Minibinder variants against a nitroreductase domain-containing protein

The target, a nitroreductase domain-containing protein: MFDAIAARRSIRKFKNTPVPRHIIEEIIKAGALAPSSKNRQPWHFVVTTGKAKEEALAAMEQGLRREAQQPLLPESAQYIAGAWNTLAIMRQAPVLIFVVNPLGLDLLTPQSAENRVFEICNAQSIGAAVENMSLAAVENGLGSLWICDIYFAYRELCAWLNCGSELAAAFALGYADEEPAPRPRKSWSETVEWRE

The starting design, an 89-residue minibinder: GDDDGEEEDLELYQFLKNSGTEPARVLKFFMGTYMKNKPSKKIRKKIRKLLREFKAAGGDSEALFRELREAFLEMVQQLPNNEDPSWEV

Folding the sequences together gives this model.
Amino acid sequence: MFDAIAARRSIRKFKNTPVPRHIIEEIIKAGALAPSSKNRQPWHFVVTTGKAKEEALAAMEQGLRREAQQPLLPESAQYIAGAWNTLAIMRQAPVLIFVVNPLGLDLLTPQSAENRVFEICNAQSIGAAVENMSLAAVENGLGSLWICDIYFAYRELCAWLNCGSELAAAFALGYADEEPAPRPRKSWSETVEWRE
Amino acid sequence: GDDDGEEEDLELYQFLKNSGTEPARVLKFFMGTYMKNKPSKKIRKKIRKLLREFKAAGGDSEALFRELREAFLEMVQQLPNNEDPSWEV
Repeated sequence: MFDAIAARRSIRKFKNTPVPRHIIEEIIKAGALAPSSKNRQPWHFVVTTGKAKEEALAAMEQGLRREAQQPLLPESAQYIAGAWNTLAIMRQAPVLIFVVNPLGLDLLTPQSAENRVFEICNAQSIGAAVENMSLAAVENGLGSLWICDIYFAYRELCAWLNCGSELAAAFALGYADEEPAPRPRKSWSETVEWRE
Repeated sequence: GDDDGEEEDLELYQFLKNSGTEPARVLKFFMGTYMKNKPSKKIRKKIRKLLREFKAAGGDSEALFRELREAFLEMVQQLPNNEDPSWEV
């Protein structure tokens, strides 16, 4: 258990070696075992390789070009250069999995407090699923990247996915072409307050 | 010591900022990162050459945009991890 948690890294350089279908299936099965609020299982995985992946990458690029003209996220301009780099990483990875929330509410519509709680709980559930997938990738000798820059192309990617639901994340998967050092962490004791 | 070309960088940035074309608008964001982080001399020389060509072509060449994007991505990939301004987890 602790070995995969300690070993997991965000991978940004991938070999082009294909990932066997059965390994992708094992990783998704690990994600589907995650707990979820009310057991809603608010995830739908769209696995892309080859031509389908190139189509999704074209939709991502369209969104990045649109953000330069008609931004949906105007206060996030400082992250756009990084998002173009994320697109290059997504292109290099042999497998790209989109995580769609079939119960998702429209990102761009204001929501009631109850709907915000509903969305937060489903996002937590999706986070559990994606972290399980990250750990399962390590157990299979693979690297992965959990991607949030897809929100710069939210409309374009949702249109390409043909989903009436919220796109929640993307997950790049492949054999790592790097061995990154661990990122610095605060002391764990600084993150805890005991009340007895 | 290595301050040659900073005034040209400002002029190229102003060209990108004032251009009405889609490629120039995207390249403006990369140029902002370039000017903030001052990449290596080799990368600066490459980017300036391509930006001069891009400007000369009217600021809307898709081919030069792709070349500039790749040169700027080389810069972004060399930034320290703790200064990577992306949303990836």

The site had two parts. Binder helices 2 and 4 lay against a helical face of the target, where Ala68, Ala81 and Trp84 offered a nonpolar surface alongside Glu61, Arg65, Gln69 and Asn85. The binder's C-terminal loop, or tail, reached across to target Ser10, Arg183 and the stretch from Trp146 to Phe152. All structures here were modelled, and every statement about binding is a prediction from those models, not a measurement. Each variant was made from the current lead, initially the starting design, and compared with it.

Judged against the starting design, the F30L variant's predicted hold on the target was looser. Binder Phe30, in helix 2, had rested against target Ala81 and Trp84. The variant could not be placed reliably, so it is only an inference that leucine covered this patch less well than the ring.

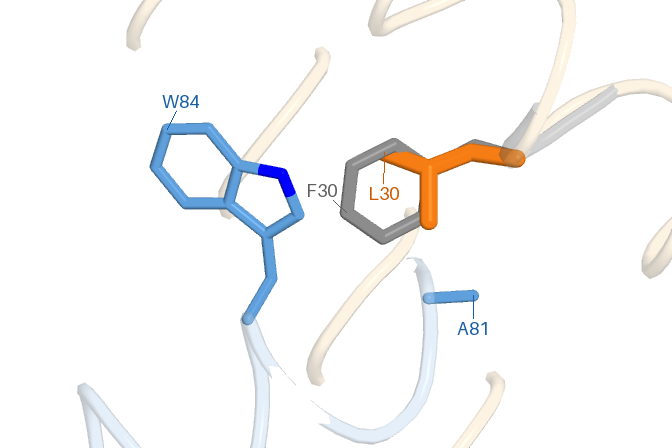
F30L laid onto the earlier design's pose near target Ala81 and Trp84, with the old side chain gray, the new one orange and target residues blue. Each close-up shows one of several predicted models, with close polar atoms joined by dashes; the description keeps to bonds found in a majority of the models.

With W87Y+E88Y in the tail, predicted affinity held about level, and the lead stayed. Binder Tyr87 kept much of the tryptophan's footprint and hydrogen-bonded to target Ser76, but no longer reached target Leu73 or Tyr151. Binder Tyr88 removed a negative charge near target Asp149 and hydrogen-bonded to target Arg12 instead of Thr86. Gains and losses may have cancelled.

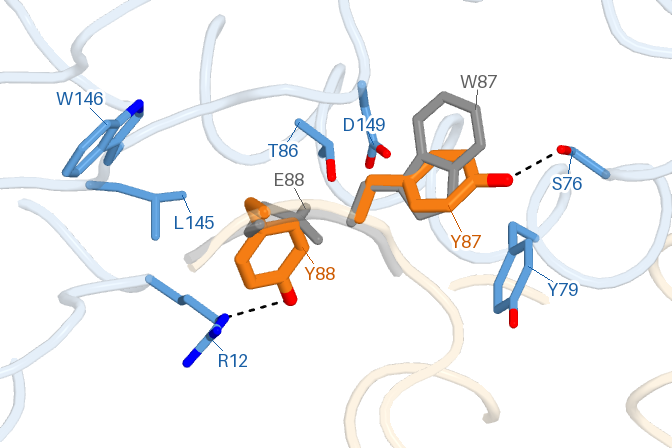
W87Y+E88Y among target Arg12, Ser76, Tyr79, Thr86 and Asp149.

The sequence containing F65T was predicted to bind more loosely. Binder Phe65, in helix 4, had lain against target Arg65 and Trp84. No dependable pose emerged for the variant, but a small, polar threonine probably could not span those two large side chains.

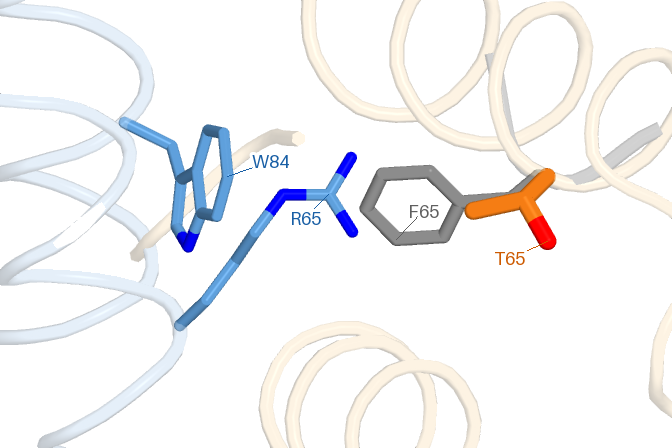
F65T laid onto the earlier design's pose beside target Arg65 and Trp84.

Against the current lead, the E22Y variant's modelled hold was looser. Binder Glu22, in helix 2, had touched target Arg65 and Gln69. An acid plausibly suits that positive, polar neighbourhood better than a bulky neutral ring, although the variant's placement was too uncertain to show this.

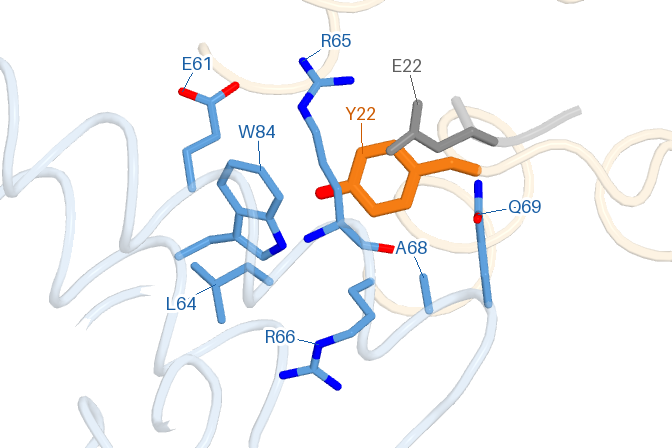
E22Y laid onto the earlier design's pose near target Arg65, Ala68 and Gln69.

As a result of P85L, predicted affinity increased greatly, and this variant became the current lead. Binder Pro85, in the tail, had only grazed target Gln78 and Tyr79, and leucine merely brushed these and Gly82, so its own contacts did not explain the gain. Nearby, however, binder Glu83 met target Arg12, binder Asp84 formed a salt bridge with target Arg183, and binder Glu88 hydrogen-bonded to the backbone of target Cys148. Proline restricts the backbone, and replacing it may have let the whole tail settle.

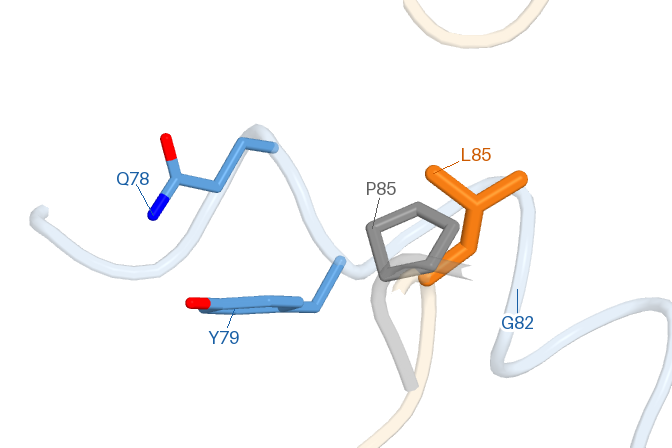
P85L beside target Gln78, Tyr79 and Gly82.

The sequence containing F30L, this time made on the Leu85 background, was computed to bind more loosely. Binder Leu30 still touched target Ala81 and Trp84, as phenylalanine had. With the same partners in reach, the likely difference was the broader, flatter surface that an aromatic ring offers a tryptophan.

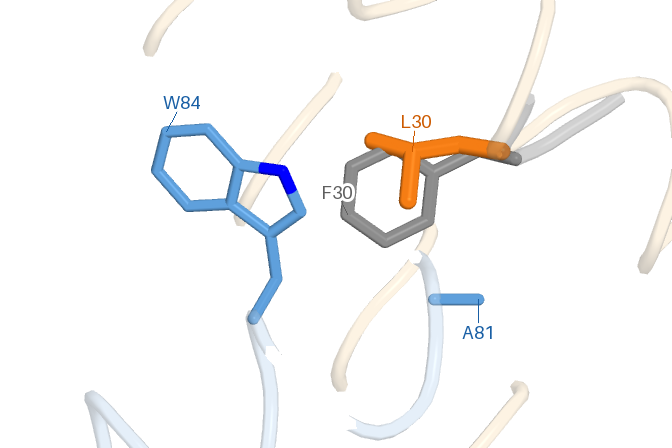
F30L with target Ala81 and Trp84.

Compared with the current lead, the Q77F variant's predicted hold was far looser. Binder Gln77, in helix 4, had hydrogen-bonded to target Asn85, which a phenylalanine side chain cannot do. The variant had no trustworthy pose, leaving both the missing bond and the added bulk as possible causes.

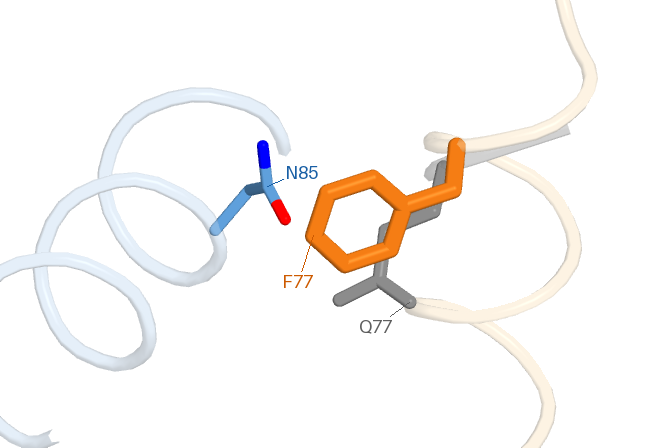
Q77F next to target Asn85.

As a result of D84E+L85F+E88Q, computed affinity decreased. Lengthening binder Asp84 to glutamate kept the charge, but the salt bridge to target Arg183 was gone. Binder Phe85 made a backbone hydrogen bond with target Gly82, and binder Trp87 gained one with target Cys148. Binder Gln88 bonded to target Arg12 and Thr86 in place of the Cys148 and Asp149 backbone. The new bonds apparently did not repay the lost ones, though no single swap could be blamed.

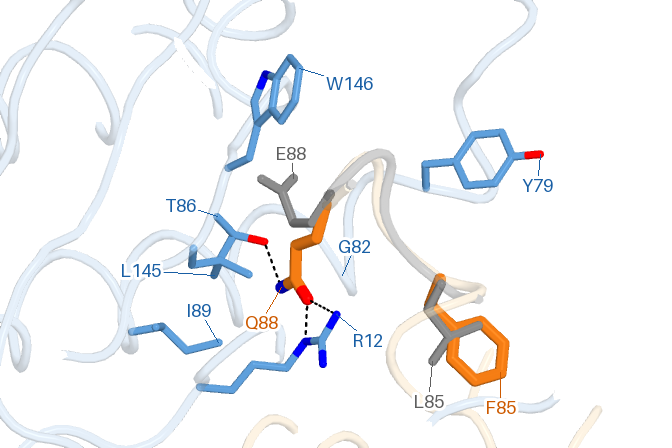
L85F+E88Q among target Arg12, Tyr79, Gly82, Thr86 and Leu145.

The sequence containing L73F+V76L was predicted to bind far more loosely. In helix 4, binder Leu73 had sat against target Trp84 and Asn85, and binder Val76 against that same asparagine. Both swaps added bulk where the helices met, so crowding is a reasonable guess, but the variant could not be positioned with confidence.

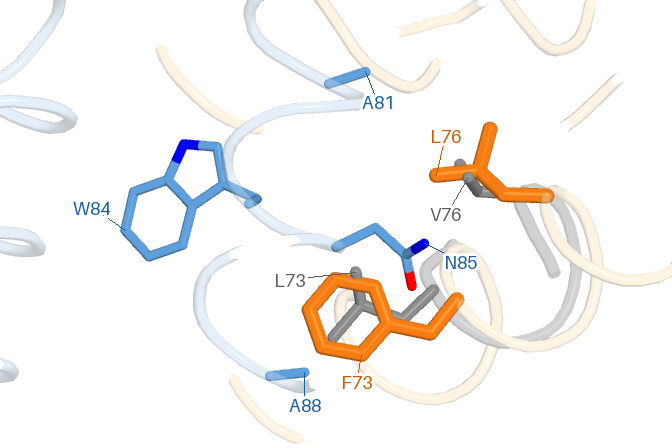
L73F+V76L near target Ala81, Trp84, Asn85 and Ala88.

Judged against the current lead, the S86R variant's expected hold was looser. Binder Ser86, in the tail, had fitted against target Gly82, whereas arginine lay beside target Arg12, bringing like charges together. The tail gained backbone hydrogen bonds at Trp87 and a salt bridge from Glu88 to target Arg12, but lost packing between binder Glu83, Trp87 and Glu88 and target Arg12, Ser76 and Thr86, respectively. Repulsion and lost packing probably outweighed the gains.

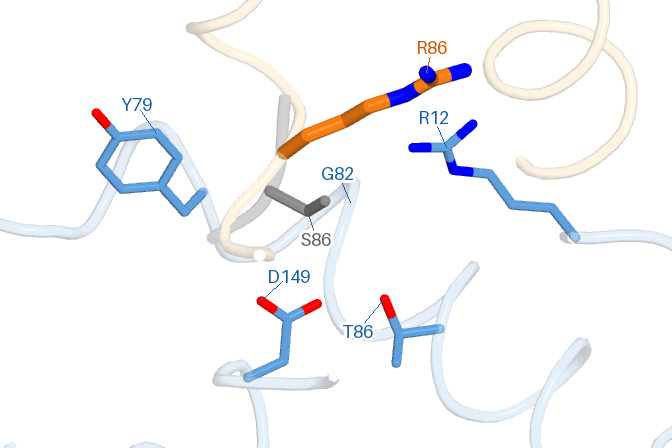
S86R with target Arg12, Gly82, Thr86 and Asp149.

As a result of E88N, predicted affinity increased, and the swap was carried forward. Binder Glu88 had hydrogen-bonded to the backbone of target Cys148 and Asp149 while holding its charge close to that aspartate. Asparagine kept those bonds and the contact with target Ile147, and added a hydrogen bond to target Thr86. Contact with target Leu145 lapsed, as did that between binder Ser86 and target Gly82. A short neutral amide seemed to supply the bonding without the repulsion.

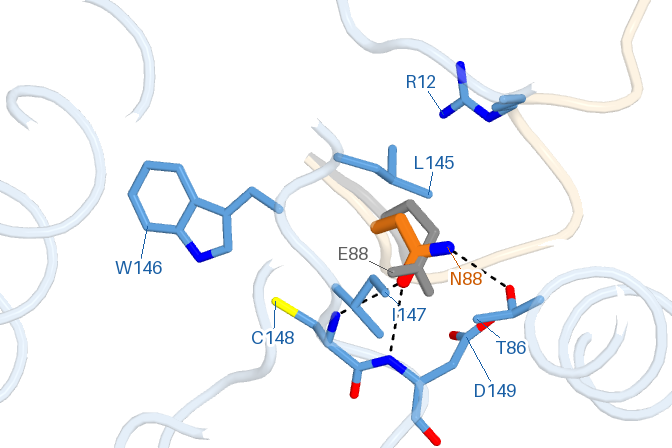
E88N among target Thr86, Leu145, Ile147, Cys148 and Asp149.

The sequence containing L73Q+E83W+V89F was modelled as binding more loosely. Binder Gln73 lost the leucine's contact with target Trp84 and only skimmed Asn85 and Ala88. Binder Trp83 stayed against target Arg183 but left Arg12, while binder Phe89 added contact with target Cys148 and a backbone hydrogen bond to Arg183. The salt bridge from binder Asp84 to target Arg183 disappeared, along with a hydrogen bond from binder Arg25 to target Gln69. Either the helix or the tail changes could have been responsible.

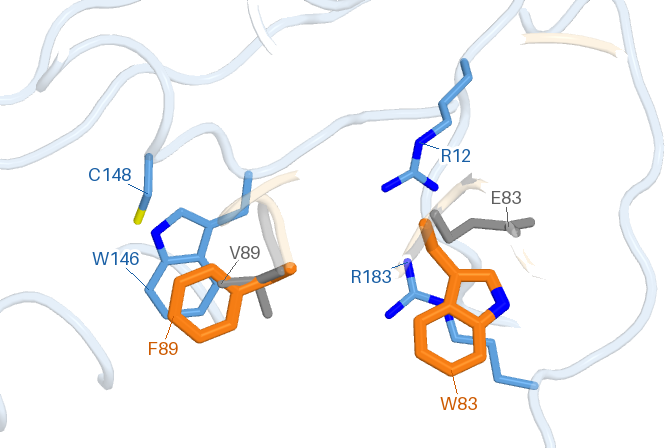
E83W+V89F with target Arg12, Trp146, Cys148 and Arg183.

Against the current lead, the R69I+V89I variant's predicted hold was firmer, and both swaps were kept. Binder Arg69, in helix 4, had formed a salt bridge with target Glu61 but also sat near the positive target Arg65. Isoleucine preserved its contact with target Trp84, and binder Arg66 took over both the bridge and the like-charge neighbour. At the tail's tip, binder Ile89 kept the valine's backbone bonds to target Ser10 and Trp146 and also reached Cys148. Better nonpolar packing at either position might explain the result.

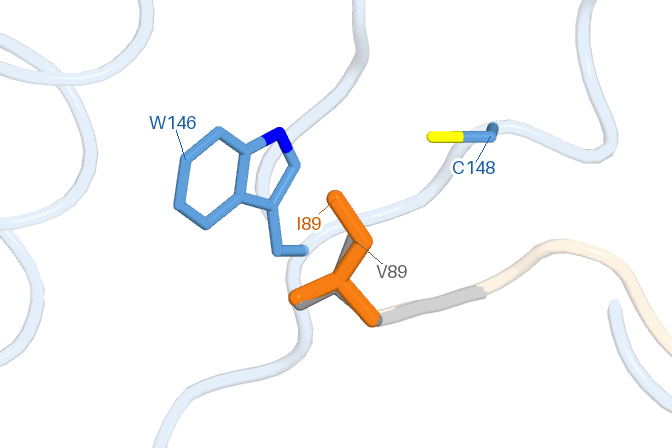
V89I beside target Trp146 and Cys148.

As a result of R25Q+F29L+L73V, computed affinity increased, giving a new lead. In helix 2, binder Gln25 gave up the arginine's hydrogen bond to target Gln69, and binder Leu29 kept target Ala68 and Ile80 but lost Ala77. In helix 4, Val73 still met target Trp84 and Asn85. Binder Val26 and Val76 newly reached target Ala68 and Ala81, respectively, while binder Trp87 lost target Tyr79. Smaller side chains may have let the helices sit closer, though their separate effects were not tested.

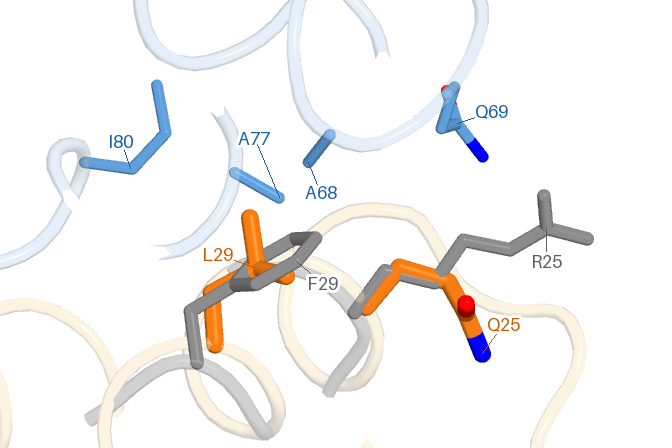
R25Q+F29L near target Ala68, Gln69, Ala77 and Ile80.

The sequence containing E62Y was predicted to bind about as tightly as the current lead and was not kept. Binder Glu62, in helix 4, had paired with target Arg65 while lying near the like-charged target Glu61. Tyrosine hardly reached the arginine, and binder Phe65 lost its contacts with target Arg65 and Trp84. Relief of repulsion may have offset these losses, but the contacts did not fully explain the tie.

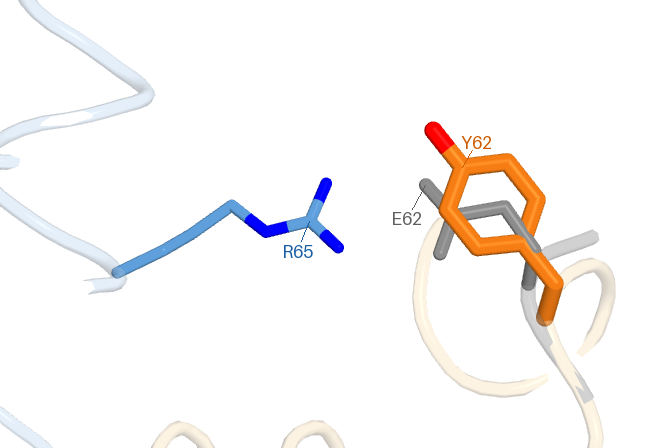
E62Y beside target Arg65.

Judged against the current lead, the V76S variant's modelled hold was looser. Binder Val76 had nestled against target Ala81 and Asn85, whereas serine made no lasting contact, and binder Val26 also lost touch with target Arg65. Serine was probably too small and polar to fill this spot on helix 4.

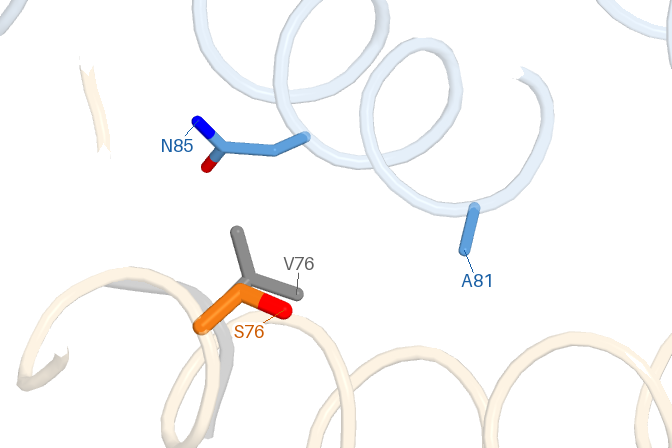
V76S with target Ala81 and Asn85.

The best design overall carried R25Q+F29L+R69I+L73V+P85L+E88N+V89I. It had a confidently modelled interface and was predicted to bind far more tightly than the start.

Its sequence: GDDDGEEEDLELYQFLKNSGTEPAQVLKLFMGTYMKNKPSKKIRKKIRKLLREFKAAGGDSEALFRELIEAFVEMVQQLPNNEDLSWNI

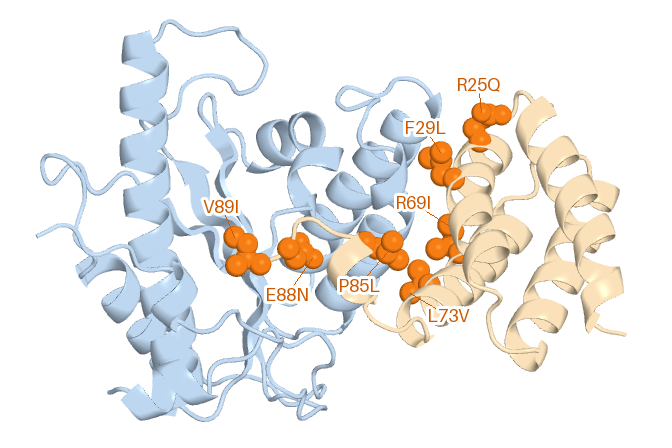
The whole final complex, with the target pale blue, the binder pale orange and side chains that differ from the start as orange spheres.

On the helical face, the predictions favored a nonpolar cluster around target Trp84: aromatic rings at binder positions 30 and 65, with aliphatic Val26, Ile69 and Val73 beside them and Leu29 and Val76 on the neighbouring surface. The choices at 29, 69 and 73 were supported only in combination with other swaps. At the polar edges, they favored keeping binder Glu22 by target Arg65 and binder Gln77 as a hydrogen-bond partner for target Asn85.

In the binder's tail, the predictions favored leucine over proline at 85, serine over arginine at 86, and a short neutral amide at 88. The best design also had Asp84 paired with target Arg183, Trp87 spread across target Tyr151 and Phe152, and Ile89 bonded through its backbone to target Ser10 and Trp146. The models argued against like charges beside target Arg12 or Asp149, smaller replacements for binder Phe30, Phe65 or Val76, aromatic rings at binder positions 22 and 77, and enlarging binder positions 73 and 76 together.